Shaping a minibinder against a DUF2299 protein from Ignisphaera

The surface this binder covers is one face of a helix, together with the strands and loops beside it, on a DUF2299 domain-containing protein from Ignisphaera. It is largely hydrophobic, with charged side chains along the edge. All structures and binding effects described here are predictions from computer models, not measurements.

The target sequence is: MFEEEFIGVEWVKKVEELLKGFGARFEAEESVRIHVGDVIVEVSESGGGFAIALSIEIPKSLSLEDVDRCANAYRDMLKLLVKSGTEPSYELDTSIGYTFLRATIELKDVSEVLDLLRKMLS

The 66-residue starting binder is: IEELLELMLEVPKFVIKDDNVEMIIKKLEEFLEKNNGKGSVESIFIKKLIEIIEEVKEEKKEEKKQ

The two are predicted to dock like this:
Amino acid sequence: MFEEEFIGVEWVKKVEELLKGFGARFEAEESVRIHVGDVIVEVSESGGGFAIALSIEIPKSLSLEDVDRCANAYRDMLKLLVKSGTEPSYELDTSIGYTFLRATIELKDVSEVLDLLRKMLS
Amino acid sequence: IEELLELMLEVPKFVIKDDNVEMIIKKLEEFLEKNNGKGSVESIFIKKLIEIIEEVKEEKKEEKKQ
């Protein structure tokens, strides 16, 4: 057991335990990415605390094939934000072919992270 | 599309606070009228967004009652 990894992984393990309880799909490395449909919910360390960021990807040129996927992603994101009861910071993160609609919530500690995830996933 | 995305960023602010959601829906309806005949894909998307916003608003009301 590595002390550095133990310090760096402890909050990840707590989040993983919660997510497994909900049967959520996620990948955990230095951050935790949760897949709620086409919404990416990422939990990461931010300035001595934590951030939860919700992202959806919308093509700059919508095709008919993209409409249902983008609409459903937006529906899921909106439902998650309403459940959170928290007003996040919003941004558009533009790339060449896509725009990411991102909502970020800053949190002080892992307890707040777990509480917010319980609200959104329930 | 960029103006639409900016409105999409604003929607959660109103839905979370349960305030003036009808104003955002009205703006989306205005976009729908402007895009009629210009881009059928965008019109379909805007119609779906309006339905989603109404759906989420109604679900929020039902959760509070229960």

The binder's first helix lies against target Ile58, Tyr74, Leu78, Tyr90, Leu92 and Leu101. Its third helix runs from target Leu62 to Val82, forming salt bridges with Asp68, Arg75 and Lys79. Each step makes a substitution in the binder and compares it with the reference, the best design so far.

Binder Asn35, in the second helix, has no lasting contact with the target. Would p.Asn35Glu be preferred over the reference? No, neither is predicted to bind better, so the starting design stays. Glutamate makes no steady contact either, and its charge is probably too distant to matter.

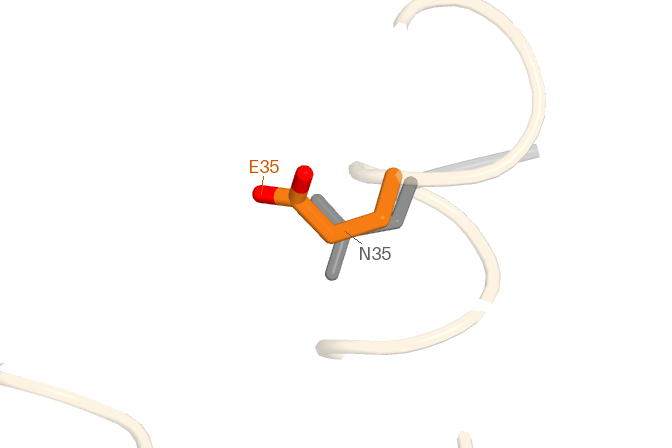
The p.Asn35Glu site, with no target residue near enough to draw; close-ups show the old side chain in gray, the new one in orange and target residues in blue. The close-ups each come from a single predicted structure, whose polar contacts are dashed; the text goes by what most predictions agree on, which may be fewer bonds.

Binder Lys13, in the first helix, rests on target Tyr90. Is it true that p.Lys13Ala would leave binding unaffected? Yes, essentially so in the prediction, and lysine stays. Alanine touches target Glu87 instead, while nearby contacts reshuffle. The long, charged side chain seems dispensable.

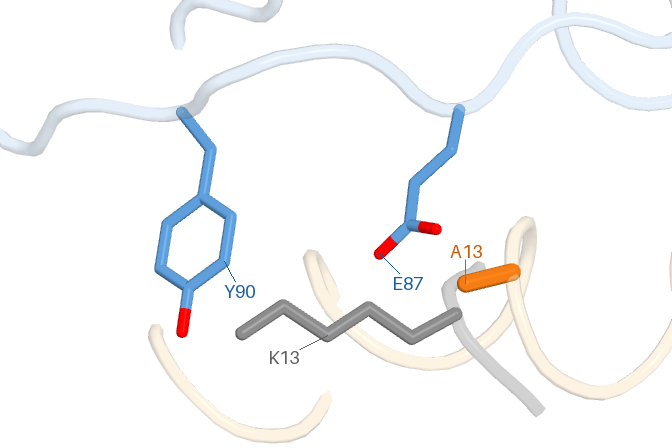
The p.Lys13Ala substitution with target Glu87 and Tyr90.

Binder Glu6, also in the first helix, only grazes target Leu92. Is p.Glu6Tyr positive, negative or null for affinity? Most likely null, by the model, and it is set aside. The tyrosine does settle against Leu92, but extra hydrophobic contact here apparently adds little.

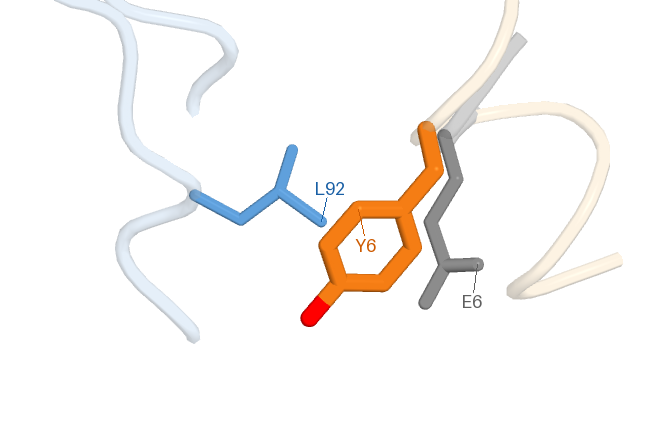
The p.Glu6Tyr substitution with target Leu92.

Binder Pro12 sits within the first helix, against target Leu78, Leu81 and Tyr90. What is the effect of p.Pro12Ala? Favourable: predicted binding improves, and this becomes the reference. Alanine keeps the Tyr90 contact and gains a backbone hydrogen bond to target Tyr74, while binder Ile16 picks up Leu78. Proline lacks a backbone amide hydrogen and tends to bend helices, so removing it may let this one sit more comfortably.

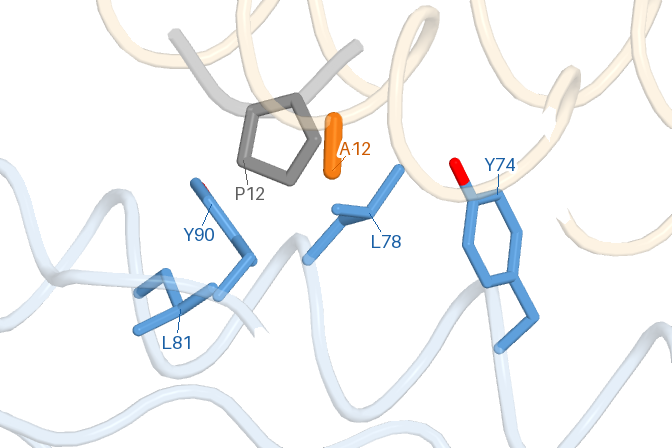
The p.Pro12Ala substitution with target Tyr74, Leu78, Leu81 and Tyr90.

Next door, binder Val11 now leans on target Tyr74. Would p.Val11Ala engage the target better than the reference? No, the two are predicted to bind about equally, and valine remains. Alanine hardly reaches Tyr74, and contacts gained and lost elsewhere may cancel out.

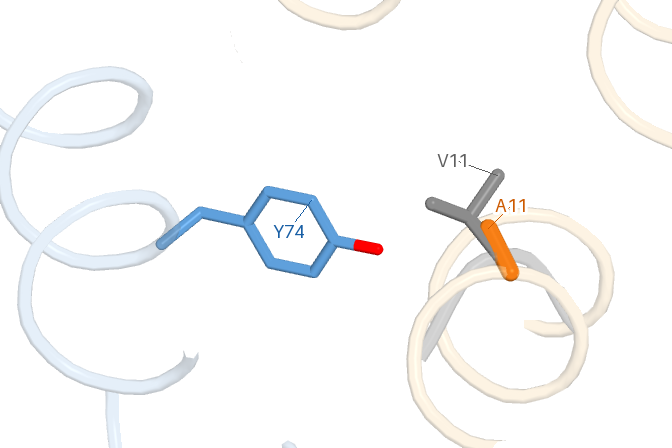
The p.Val11Ala substitution with target Tyr74.

Binder Val41, in the third helix, meets target Leu62, Ser63 and Leu64. Would binding be unaffected by p.Val41Ala? Yes, the computed result is much the same, and the reference stands. Alanine reaches the same residues, and binder Ile44 gains contact with target Val67, so a small side chain appears sufficient.

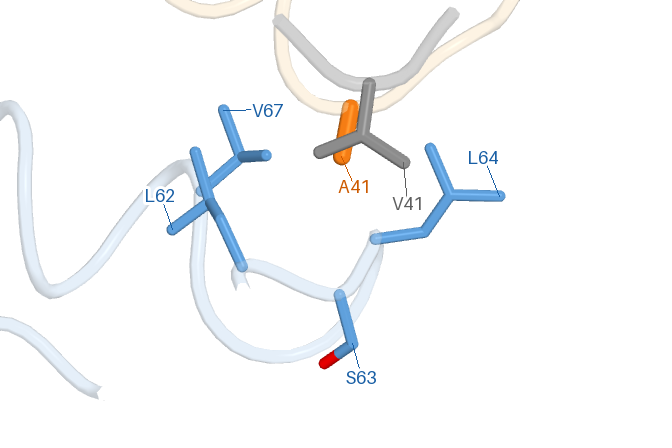
The p.Val41Ala substitution with target Leu62, Ser63, Leu64 and Val67.

Further along that helix, binder Lys48 lies against target Val67 and Ala71 and forms a salt bridge with Asp68. How does p.Lys48Arg rate for affinity? Null is the prediction, so lysine is kept. Arginine retains Ala71 and hydrogen bonds to target Asn72, but loses Val67 and the salt bridge and approaches the positive Arg75. The new bond may just offset those costs.

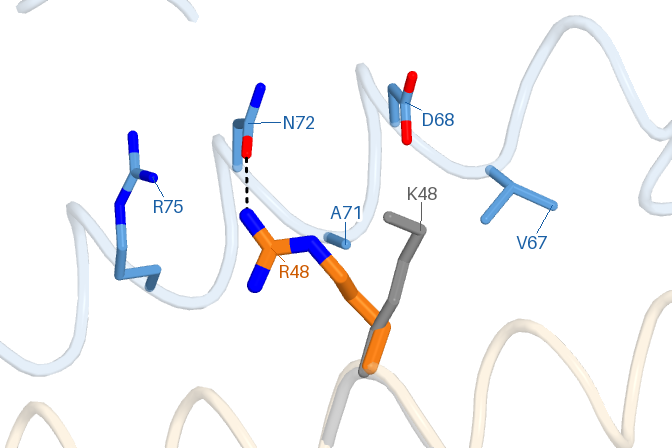
The p.Lys48Arg substitution with target Val67, Asp68, Ala71, Asn72 and Arg75.

Binder Leu5, early in the first helix, touches target Ile58, Leu92 and Thr99. How would p.Leu5Asn affect binding? Favourably, according to the model, and it joins p.Pro12Ala in the reference. Asparagine keeps Ile58 and Leu92 but gives up Thr99, while binder Glu6 and Leu9 gain contacts with target Leu92 and Glu91, respectively. A polar residue is a surprising fit among hydrophobic neighbours; perhaps its smaller bulk lets the helix settle against the strand.

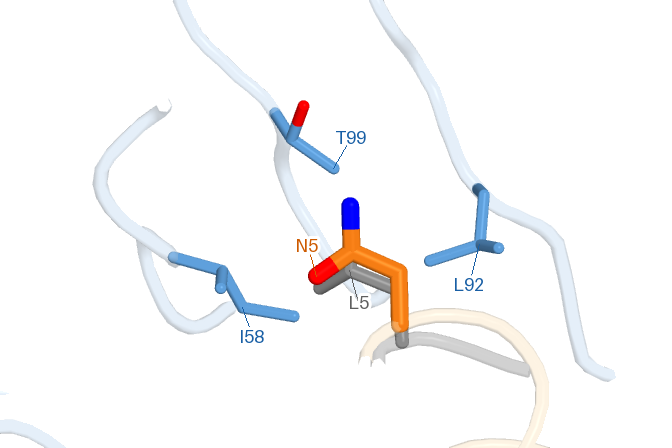
The p.Leu5Asn substitution with target Ile58, Leu92 and Thr99.

Binder Lys60, late in the third helix, rests on target Val82. Would p.Lys60Phe be preferred? No, the reference is predicted to bind better and is retained. Phenylalanine also touches Val82, so the contacts do not explain the drop. An aromatic ring may be poorly suited to the edge of the interface.

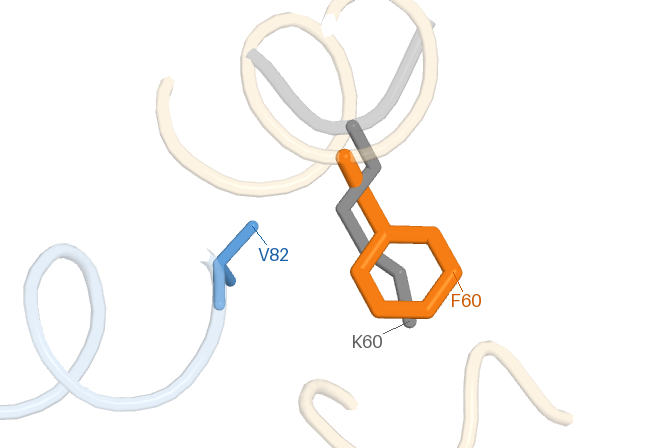
The p.Lys60Phe substitution with target Val82.

Binder Val11 still touches target Tyr74, in a reference that now carries Asn5. Is it true that p.Val11Ala would leave binding unaffected here? No, predicted binding rises, and the substitution is carried forward. Alanine again only brushes Tyr74, but binder Ile53 now reaches that ring and binder Glu55 gains packing against target Lys79. Less bulk may give the third helix room, although the earlier neutral result suggests that any benefit depends on the surrounding sequence.

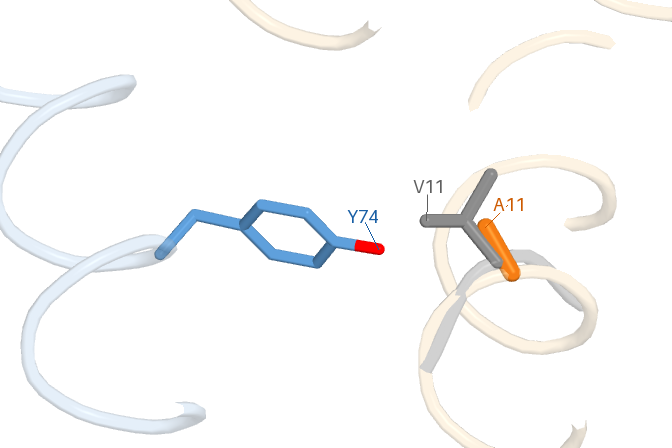
The p.Val11Ala substitution, in the Asn5 background, with target Tyr74.

Binder Ile16, in the first helix, contacts target Leu78 and Leu81. Is p.Ile16Met positive, negative or null? Negative, the model suggests, so isoleucine stays. Methionine keeps Leu81 but trades Leu78 for Val82, and binder Ile53 loses target Tyr74. The compact, branched side chain probably fits this patch better than a long, flexible one.

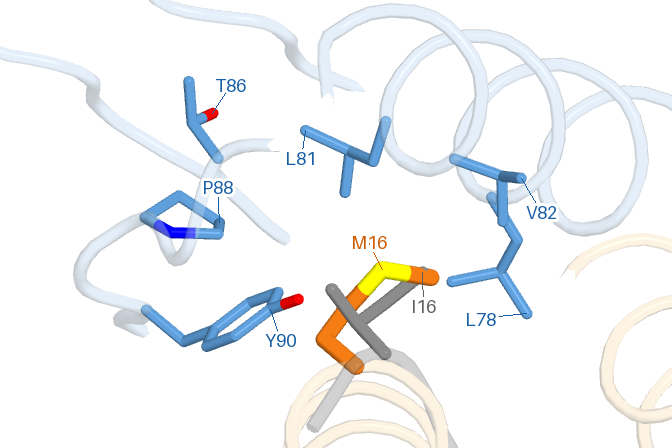
The p.Ile16Met substitution with nearby target residues, including Leu78, Leu81 and Val82.

Binder Leu9 nestles among target Tyr90, Glu91, Leu92 and Leu101. What does p.Leu9Phe do to binding? It is strongly unfavourable in the prediction and is dropped. Phenylalanine touches the same residues, yet binder Asn5, Ile16 and Ile53 lose target Ile58, Leu78 and Tyr74, respectively. The ring may be too large for the space, shifting the binder in a way that a salt bridge gained between binder Lys17 and target Glu87 cannot repay.

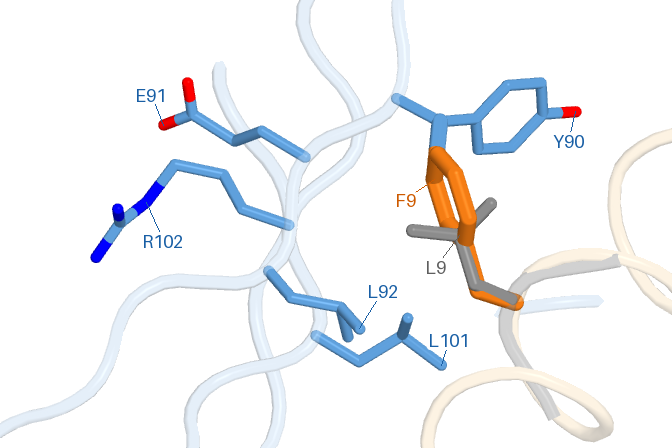
The p.Leu9Phe substitution with target Tyr90, Glu91, Leu92, Leu101 and Arg102.

Binder Ile52, in the third helix, lies against target Ala71, Tyr74 and Arg75. Would p.Ile52Arg be favoured over the reference? No, the reference keeps the better predicted binding and its place. Arginine forms a salt bridge with target Asp68 and a hydrogen bond with Asn72, but loses Tyr74 and brings positive charge close to Arg75. Lost hydrophobic packing and repulsion plausibly outweigh the new polar bonds.

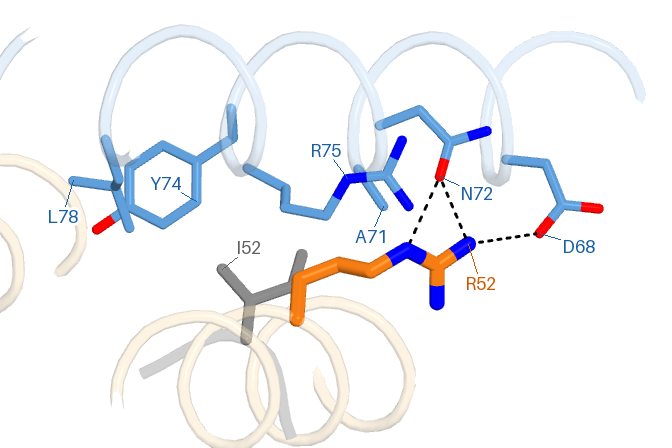
The p.Ile52Arg substitution with nearby target residues, including Asp68, Asn72, Tyr74 and Arg75.

Binder Lys13 continues to rest on target Tyr90. Would p.Lys13Gly leave binding as it is? Yes, the model finds little difference, and the reference is unchanged. Glycine scarcely touches Tyr90, which, like the alanine result, suggests that this side chain contributes little.

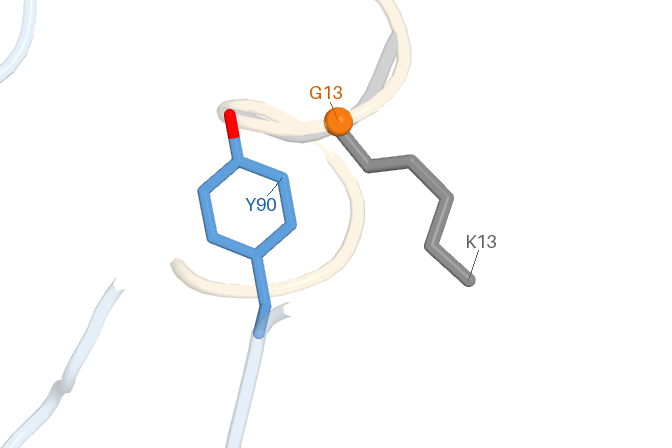
The p.Lys13Gly substitution with target Tyr90.

Binder Asn5 touches target Ile58 and Leu92. How does p.Asn5Met rate for affinity? Strongly negative, as modelled, so asparagine stays. Methionine extends to target Thr99 and Leu101 as well, but binder Met8 loses Ile58, Ile16 loses Leu78, and Ala12 loses its hydrogen bond to Tyr74. With leucine also having fared worse than asparagine, the likely lesson is that a bulky hydrophobic residue here makes its own contacts at the expense of the helix's overall fit.

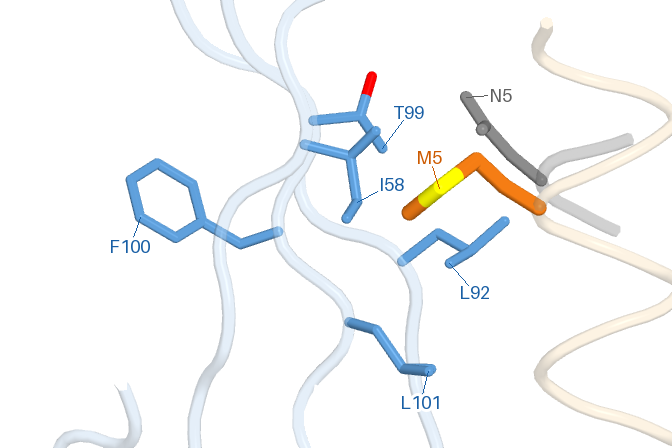
The p.Asn5Met substitution with target Ile58, Leu92, Thr99, Phe100 and Leu101.

What is the effect of p.Lys13Pro, at the binder lysine that lies against target Tyr90? Unfavourable: predicted binding suffers, and it is not kept. Proline still touches Tyr90, but the hydrogen bond from binder Ala12 to target Tyr74 disappears, as do the contacts of binder Glu6 with Leu92 and binder Ile52 with Tyr74. Since alanine and glycine are tolerated, proline's distortion of the helical backbone is the probable cause.

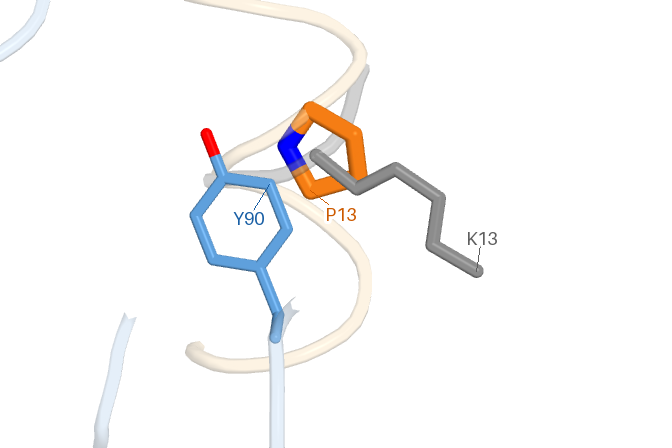
The p.Lys13Pro substitution with target Tyr90.

Binder Ile1, in the loop at the start of the chain, has no stable target contact. Would p.Ile1Met be preferred over the reference? Yes, it is predicted to bind better and is adopted. Methionine reaches target Leu62, though the salt bridge between binder Glu59 and target Lys79 is lost. The longer, flexible side chain may provide a hydrophobic foothold that isoleucine does not hold steadily.

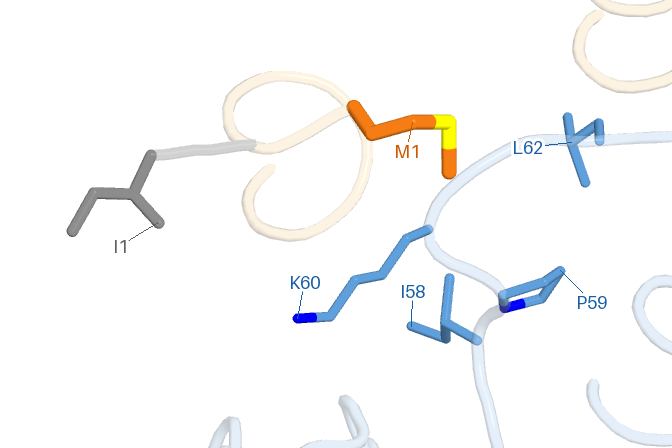
The p.Ile1Met substitution, with the old binder laid onto the new pose, beside target Ile58, Pro59, Lys60 and Leu62.

The best design overall is therefore p.Ile1Met + p.Leu5Asn + p.Val11Ala + p.Pro12Ala. It is predicted to bind far better than the starting design, and its interface is modelled with confidence.

Its sequence is: MEELNELMLEAAKFVIKDDNVEMIIKKLEEFLEKNNGKGSVESIFIKKLIEIIEEVKEEKKEEKKQ

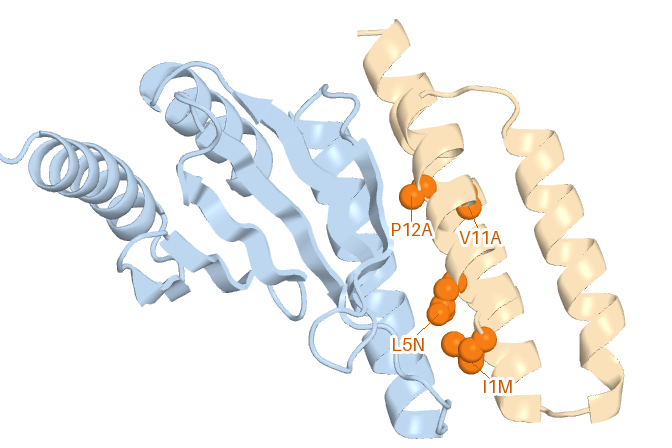
The whole final complex, with the target in pale blue, the binder in pale orange and side chains that differ from the start as orange spheres.

For this target, the predictions favour a proline-free first helix with carefully sized side chains. Binder Leu9 fits against target Tyr90, Leu92 and Leu101, Ile16 covers Leu78 and Leu81, and Met1 reaches Leu62. Around them, smaller residues do well: asparagine at binder position 5, alanine at 12 and, once Asn5 is present, alanine at 11. Target Tyr74 is the hub, hydrogen bonding to the backbone of binder Met8 and Ala12 and meeting binder Leu49, Ile52 and Ile53.

On the third helix, the modelled interface pairs hydrophobic binder Phe45, Leu49, Ile52 and Val56 with the target's helical face, flanked by salt bridges from binder Lys48 to target Asp68 and binder Glu55 to target Arg75 and Lys79. Of these, only positions 48 and 52 are tested. Binder positions 6, 13, 35, 41 and 48 each tolerate some change without predicted gain. The predictions argue against proline at 12 or 13, bulky hydrophobic residues at 5, phenylalanine at 9 or 60, methionine at 16 and arginine at 52. They favour side chains that let both helices settle onto the target, even when a larger one would touch more of it.